# Tuning a minibinder against a Streptomyces YciI family protein

The surface this minibinder covers on its target, a YciI family protein from Streptomyces, is made of helices, neighbouring strands and a short loop. It mixes aromatic and aliphatic side chains with histidines and charges of both signs. The 83-residue binder meets it mainly with its second helix, with further contacts from its first helix and a loop.

Target sequence: MKYLLMLHMDPAAWDTLADAAREELVQKHRAVHQTVAEAGELIAAHTLAHVSLSTVVRVRDGAVSLRDGPLLTSSIQLSGLYLIDCETVERAQELAALLSEARMPGLGIEVWPIMLPSGTER

Starting binder sequence: GVEEIKRRFVDTIKETVEFYNRYFKKEGIPKTAVLTVEGERMTVLANDGRSLVFDLNDIKRQSDAFAYTGYMMRELYRLLFAN

Predicted complex (target, then binder):
């Protein structure tokens, strides 16, 4: 089954971390990335640009309207993703639990099963 | 190999810096930054004299590039936006 692990960060929370805690967060991402790659579970991992670089696109009365993102006003901002293929949701949850964001107050890792209603293999 | 992974990492950070420079120009904000690479030392220098330095020897495989790109996106925002 494929799972999307959605990564979020709060810039204020990041700013309050000691340098050692920032480095630990980096090393945990490095380790999880390597683990899933070596197990043949990694489909993709992407770091997104900071949300300040995002754009909200709308169409009103047939005209395209652009504004600076993100769509939702929040201190908690999308920052990256893992797309993995593993046997169980428990495996995906275990991998997510290794990441520092899962331990930071007010943050967490979203684990989304990827559902294909058109009958993609499984 | 390693040199391609490093080059892509540097290119990613450079594109981010260039995007911020266009944003500042468009908004009339008197801020700019320049990325330079000297050997294995990547430096982003803001026009207010603050800088962010990264040792490219820390990029040995794709997992490093992934993890440190996330780090750099957050540190670039701190350098250029947060005061």
């Amino acid at each position: 089954m494929k799972y999307l692990l959605m990564l979020h960060m709060d810039p204020a929370a990041w700013d309050t971390l000691a340098d050692a805690a920032r480095e630990e967060l980096v090393q945990k991402h490095r380790a999880v990335h390597q683990t899933v790659a070596e197990a043949g579970e990694l489909i993709a991992a992407h770091t997104l640009a900071h949300v300040s670089l995002s754009t909200v696109v709308r169409v009103r009365d047939g005209a395209v309207s652009l504004r600076d993102g993100p769509l939702l006003t929040s201190s908690i901002q999308l920052s990256g993703l893992y797309l993995i293929d593993c046997e169980t949701v428990e495996r995906a949850q275990e991998l997510a639990a290794l990441l520092s964001e899962a331990r930071m107050p007010g943050l967490g890792i979203e684990v989304w099963p990827i559902m294909l209603p058109s009958g993609t293999e499984r | 190999g390693v040199e391609e992974i490093k080059r892509r990492f540097v290119d990613t950070i450079k594109e981010t810096v260039e995007f911020y420079n266009r944003y500042f120009k468009k908004e009339g904000i008197p801020k700019t930054a320049v990325l330079t690479v000297e050997g294995e030392r990547m430096t982003v220098l803001a026009n207010d004299g603050r800088s962010l330095v990264f040792d490219l020897n820390d990029i040995k495989r794709q997992s490093d590039a992934f993890a440190y790109t996330g780090y750099m996106m957050r540190e670039l925002y701190r350098l250029l936006f947060a005061n």

All structures and binding effects described here are computed, and none is measured. Each trial is compared with the baseline, the best design so far. Mutations are always in the binder, and target residues are labelled as such.

## Trial 1: Y77L/R78D

On the second helix, Y77 rests against target H50 and S52, while R78 forms a salt bridge with target D15, near target R22. What Y77L/R78D does to predicted binding is weaken it greatly. The variant cannot be placed reliably, so its contacts are unknown. An aspartate may repel target D15, but losing the tyrosine ring could also matter.

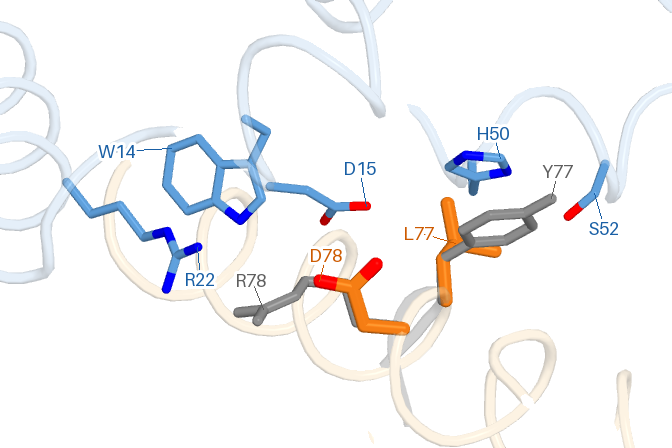
Y77L/R78D laid onto the earlier design's pose, with old side chains gray, new ones orange, and target D15, R22, H50 and S52 blue. Each close-up shows one of several predicted models, with close polar atoms joined by dashes; the text counts only contacts that most of the models share.

## Trial 2: R61D

R61, in the loop before the second helix, lies against target Q34. Here's what R61D does to this binder: it raises predicted affinity. D61 forms a salt bridge with target R30, and binder S63 gains hydrogen bonds to target H33 and the backbone of target Q34, although binder Q62 loses touch with that histidine. A negative charge probably suits the nearby target arginine better than a positive one. R61D enters the baseline.

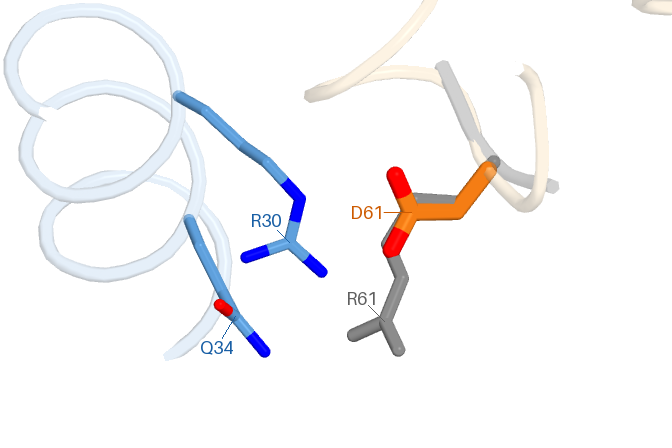
R61D with target R30 and Q34.

## Trial 3: F66H/E75S

On the second helix, F66 sits among target H33, A45, H46 and Y82, and E75 hydrogen-bonds to target W14. F66H/E75S is likely a setback for predicted binding. H66 gains a hydrogen bond to target Y82 but loses target H46, and S75 makes no lasting contact. The more polar ring, the lost bond to tryptophan, or both could be responsible.

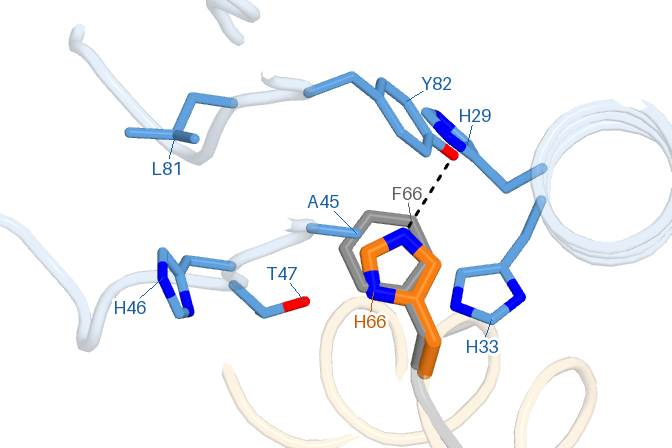
F66H with target H33, A45, H46 and Y82.

## Trial 4: Y77F

In the baseline, Y77 contacts target P11 and H50. What Y77F does to modelled binding is leave it about as is. F77 keeps both contacts, suggesting that the hydroxyl adds little. The baseline retains tyrosine.

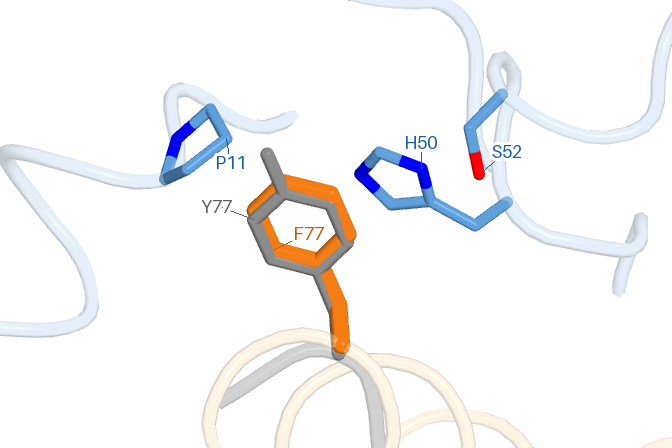
Y77F with target P11, H50 and S52.

## Trial 5: R74F

R74, on the second helix, lies along target M9 and W14 and forms a salt bridge with target E101. Here's what R74F does: it keeps computed affinity about unchanged, and it is not carried forward. F74 touches target M9, W14 and S79, so nonpolar contact may make up for the lost charge pair.

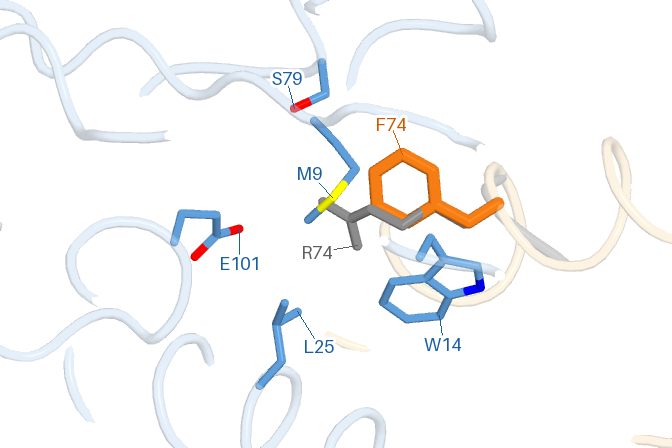
R74F with target M9, W14, S79 and E101.

## Trial 6: Y20F/R74M

Y20, on the first helix, touches target L53, while R74 meets target M9, W14 and E101. Y20F/R74M is predicted to be a wash, so the baseline stands. F20 still meets target L53, and M74 contacts target M9, P11 and W14. Arginine, phenylalanine and methionine all seem to offer enough nonpolar surface at position 74.

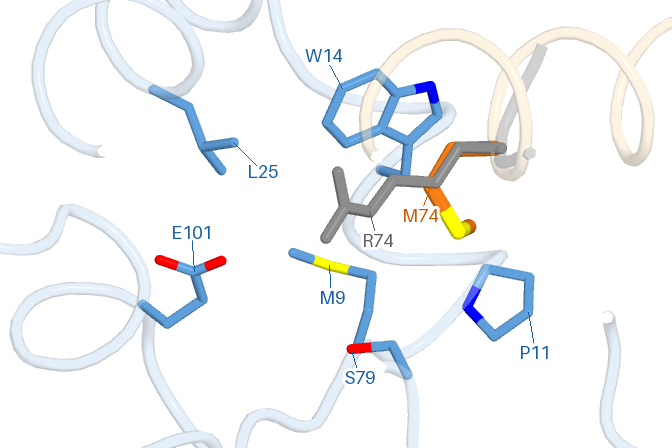
R74M with target M9, P11, W14 and E101.

## Trial 7: A67K/R78F

A67, on the second helix, nestles against target V26, H29 and R30. R78 touches target W14 and pairs with target D15. What A67K/R78F does to computed binding is weaken it severely. No dependable bound structure emerges. Lysine may crowd the alanine's space and repel target R30, and phenylalanine cannot form a salt bridge, but these effects cannot be separated.

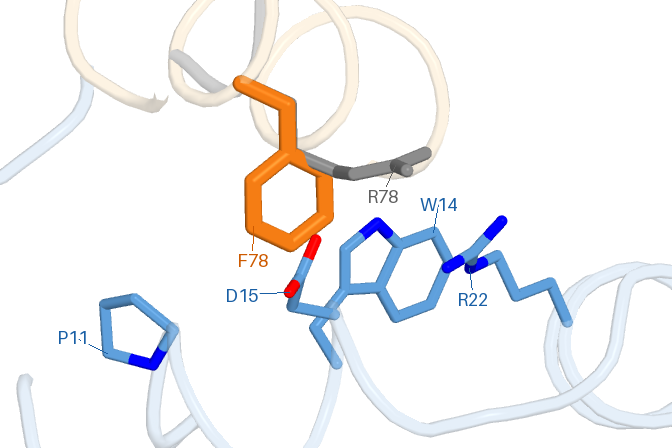
R78F laid onto the earlier design's pose, with target W14, D15 and R22.

## Trial 8: E27H/F81L

E27, on the first helix, sits near the like charge of target D68. F81, on the second, only grazes target S52. Here's what E27H/F81L does: it raises modelled affinity. H27 hydrogen-bonds to target D68, while L81 stays at the margin. Trading repulsion for a hydrogen bond is a plausible reason, though neither mutation is tested alone. Both join R61D in the baseline.

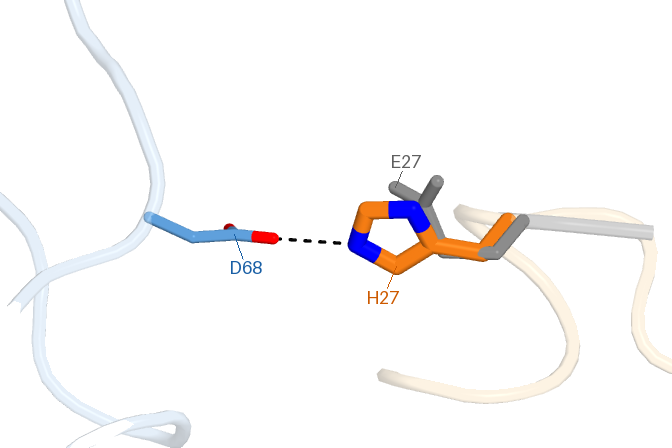
E27H with target D68.

## Trial 9: D61A

D61 holds a salt bridge with target R30. D61A is likely a major setback for predicted affinity. A61 has no stable partner, and binder S63 loses its hydrogen bonds to target H33 and Q34, although binder E75 gains packing against target W14. With both arginine and alanine faring worse, the aspartate itself appears valuable, perhaps because its salt bridge also positions S63.

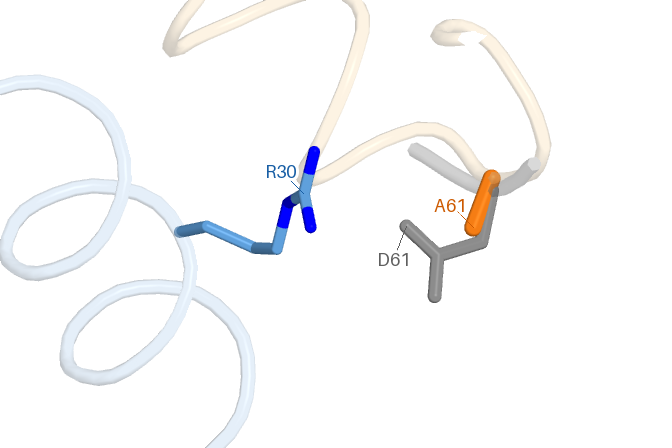
D61A with target R30.

## Trial 10: Y23Q/S63V

Y23, on the first helix, leans on target L53. S63, early in the second, touches target R30 and hydrogen-bonds to target H33 and Q34. What Y23Q/S63V does to predicted binding is weaken it sharply. Q23 merely brushes target D68, and V63 touches target R30 and H33 without the hydrogen bonds. Binder A67 and M73 also lose contacts, while binder F19 settles against target L53. The missing ring and the missing serine hydroxyl may both contribute.

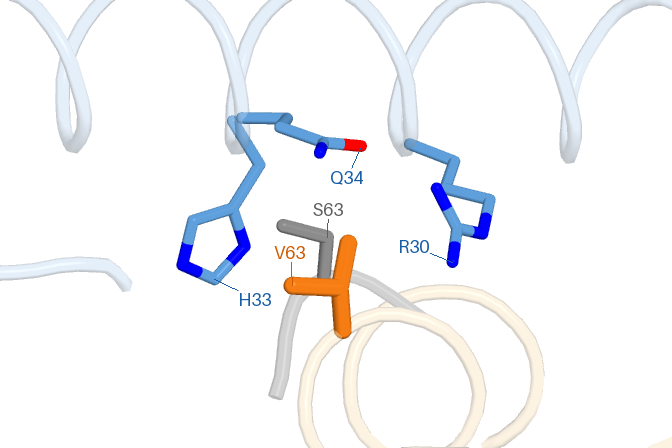
S63V with target R30, H33 and Q34.

## Trial 11: Y23M/Y77L

Y23 contacts target L53, and Y77 contacts target P11 and H50. Here's what Y23M/Y77L does: it lowers predicted affinity by a wide margin. Both new side chains keep the same partners, so the contacts do not explain the loss. A preference for rings at one or both positions would fit the earlier trials, including the tolerated Y77F.

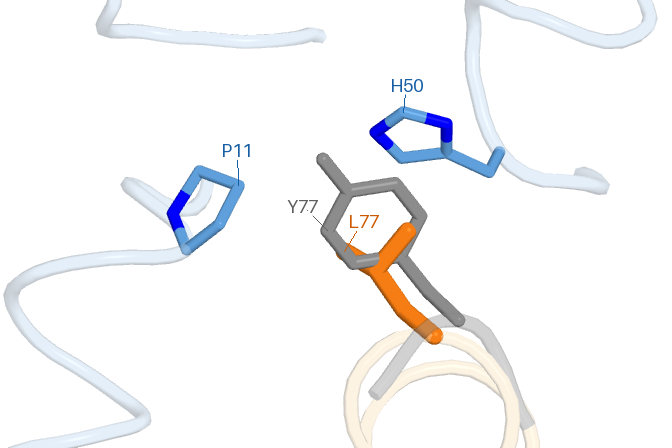
Y77L with target P11 and H50.

## Trial 12: G70Q

G70, midway along the second helix, hardly reaches target T47. G70Q is likely a wash for computed binding, and glycine stays. Q70 hydrogen-bonds to target H29 and rests against target T47, while binder R74 gains a hydrogen bond to target S79. The cost of ordering and desolvating a flexible polar side chain may cancel these gains.

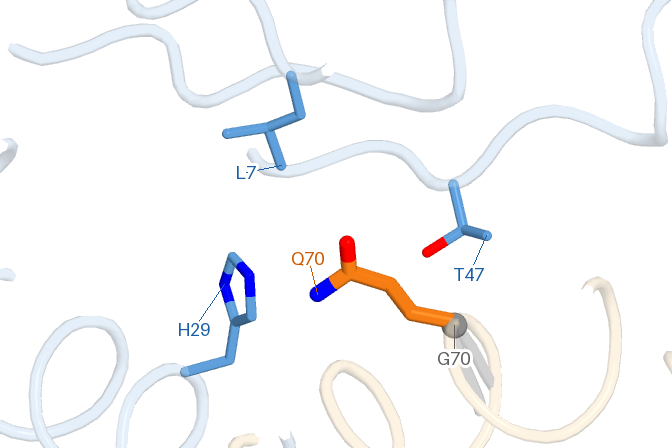
G70Q with target L7, H29 and T47.

## Trial 13: Y71F

Y71, on the second helix, lies against target W14 and V26. What Y71F does to predicted binding is leave it essentially as is. F71 keeps both partners, so the ring probably supplies the useful contact. The baseline keeps tyrosine.

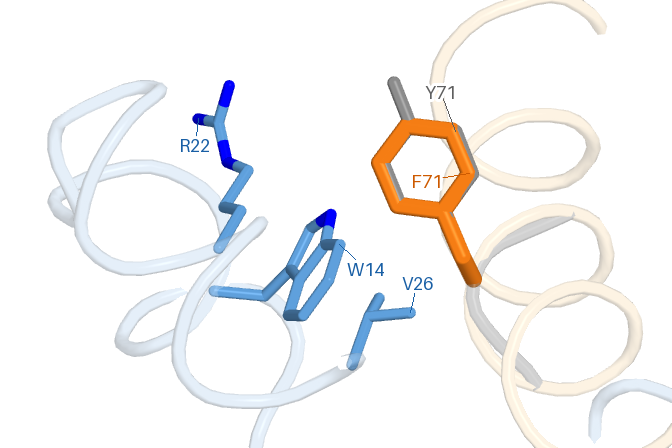
Y71F with target W14, R22 and V26.

## Trial 14: F66I

F66 contacts target H33, A45, H46 and Y82. Here's what F66I does to this binder: it lowers expected affinity. I66 retains only target H33, although binder E75 gains a salt bridge with target R22. The shorter, branched side chain apparently cannot reach the target's strands as the ring does.

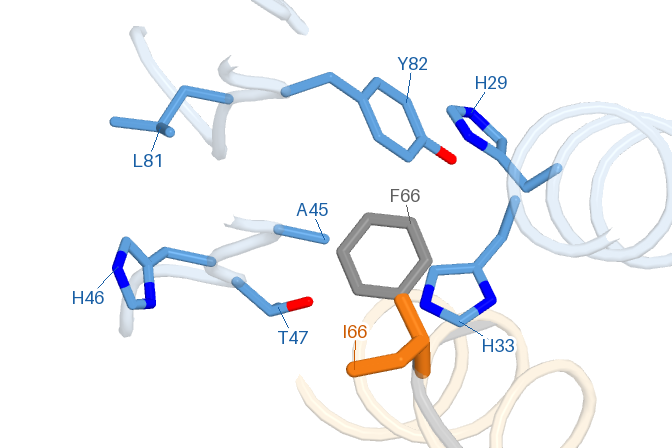
F66I with target H33, A45, H46 and Y82.

## Trial 15: K26A/F66G

K26, on the first helix, forms a salt bridge with target D68, while F66 spans target H33 and the strands. K26A/F66G is predicted to be a large setback. A26 loses its partner and G66 only skims target T47. New contacts from binder M73 to target A49 and binder E75 to target R22 do not compensate. Removing the ring probably hurts, as with isoleucine, but the lost salt bridge and glycine's flexibility may add to the cost.

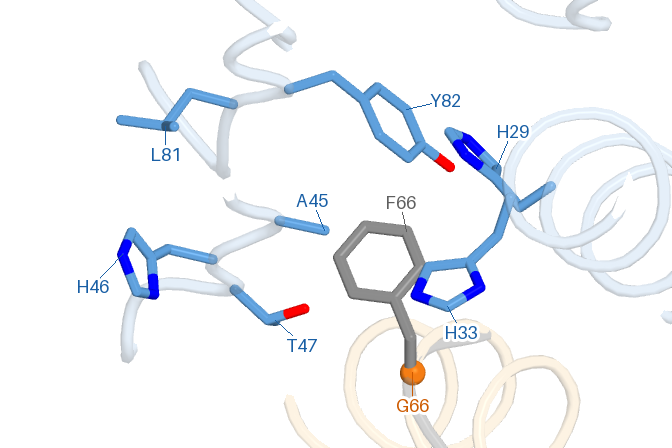
F66G with target H33, A45, H46, T47 and Y82.

## Trial 16: F19L

F19, on the first helix, makes only glancing contact with target L53 in the baseline. What F19L does to modelled binding is strengthen it. L19 touches that residue just as lightly, so the contacts offer no explanation. F19L joins the baseline.

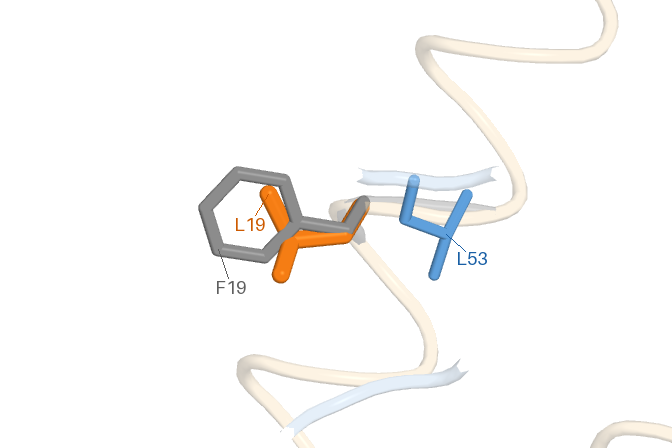
F19L with target L53.

## Trial 17: E75D

E75 hydrogen-bonds to target W14. Here's what E75D does: it lowers computed affinity steeply. D75 scarcely reaches target W14, and binder R78 also loses contact with it, while binder Y71 and M73 pick up target R22 and A49, respectively. Aspartate seems too short for the hydrogen bond. The variant carrying E75S loses that bond with a smaller penalty, so a misplaced charge may add to the harm here.

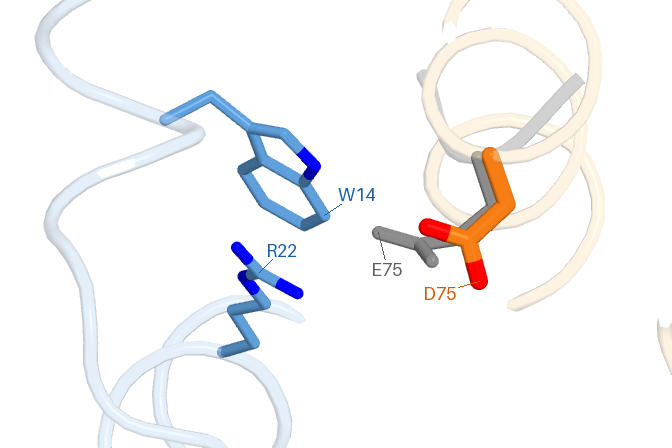
E75D with target W14 and R22.

## Trial 18: T69Y

T69, on the second helix, sits against target T47. T69Y is likely a setback for predicted binding. Y69 touches the same residue and gains no others. The contacts leave the loss unexplained, though the larger side chain may fit awkwardly.

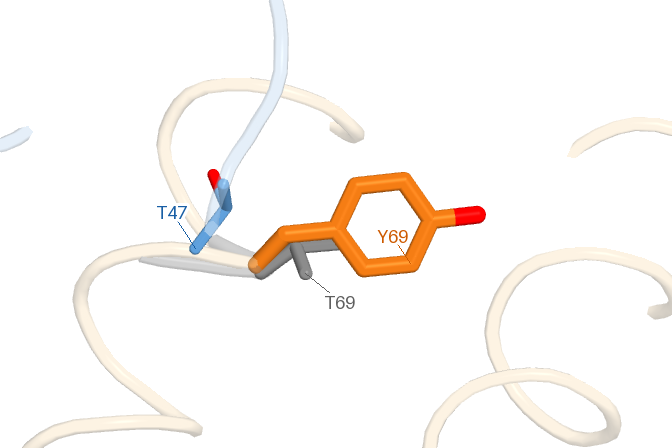
T69Y with target T47.

## The resulting design: F19L/E27H/R61D/F81L

The best design of the series is the baseline set in trial 16, which is predicted to bind far better than the starting binder.

Final binder sequence: GVEEIKRRFVDTIKETVELYNRYFKKHGIPKTAVLTVEGERMTVLANDGRSLVFDLNDIKDQSDAFAYTGYMMRELYRLLLAN

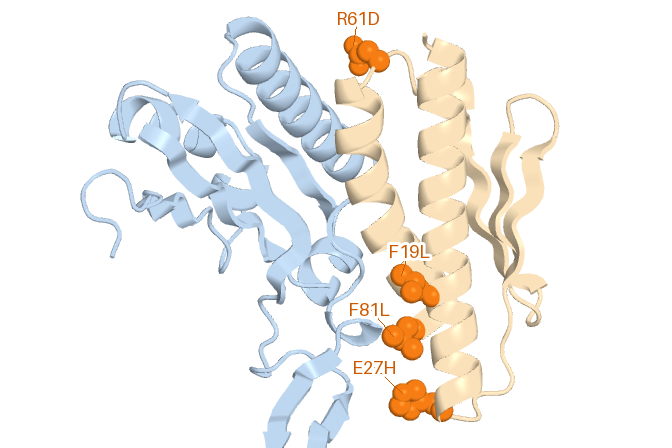
The whole final complex, with the target pale blue, the binder pale orange and the side chains of F19L/E27H/R61D/F81L as orange spheres.

## What this target wants from a binder

The predictions favor an interface carried by the binder's second helix. Near its start, they favor acidic D61 and D64 facing target R30, with a small hydrogen-bonding S63 between them. Next come phenylalanine at 66 to reach the target's strands, a compact T69 and probably a small A67. Y68 hydrogen-bonds to target E23 and Q27, though neither it nor D64 is varied.

Around target W14, the modelled preference is for a glutamate at 75 long enough to hydrogen-bond, alongside tyrosine or phenylalanine at 71 and ample nonpolar surface at 74. A ring at 77 and an arginine at 78 facing target D15 also look worth keeping, on evidence from paired mutations.

On the first helix, the favored design places rings at 20 and 23 against target L53 and offers K26 and H27 to target D68. H27 shares its credit with L81, and leucine at 19 helps for reasons the contacts do not reveal.

The predictions argue against removing the acid at 61, shrinking 66, shortening 75 or putting a bulky ring at 69. More tentatively, they discourage acids opposite target D15 and D68. An added hydrogen bond, as at position 70, does not by itself raise predicted affinity.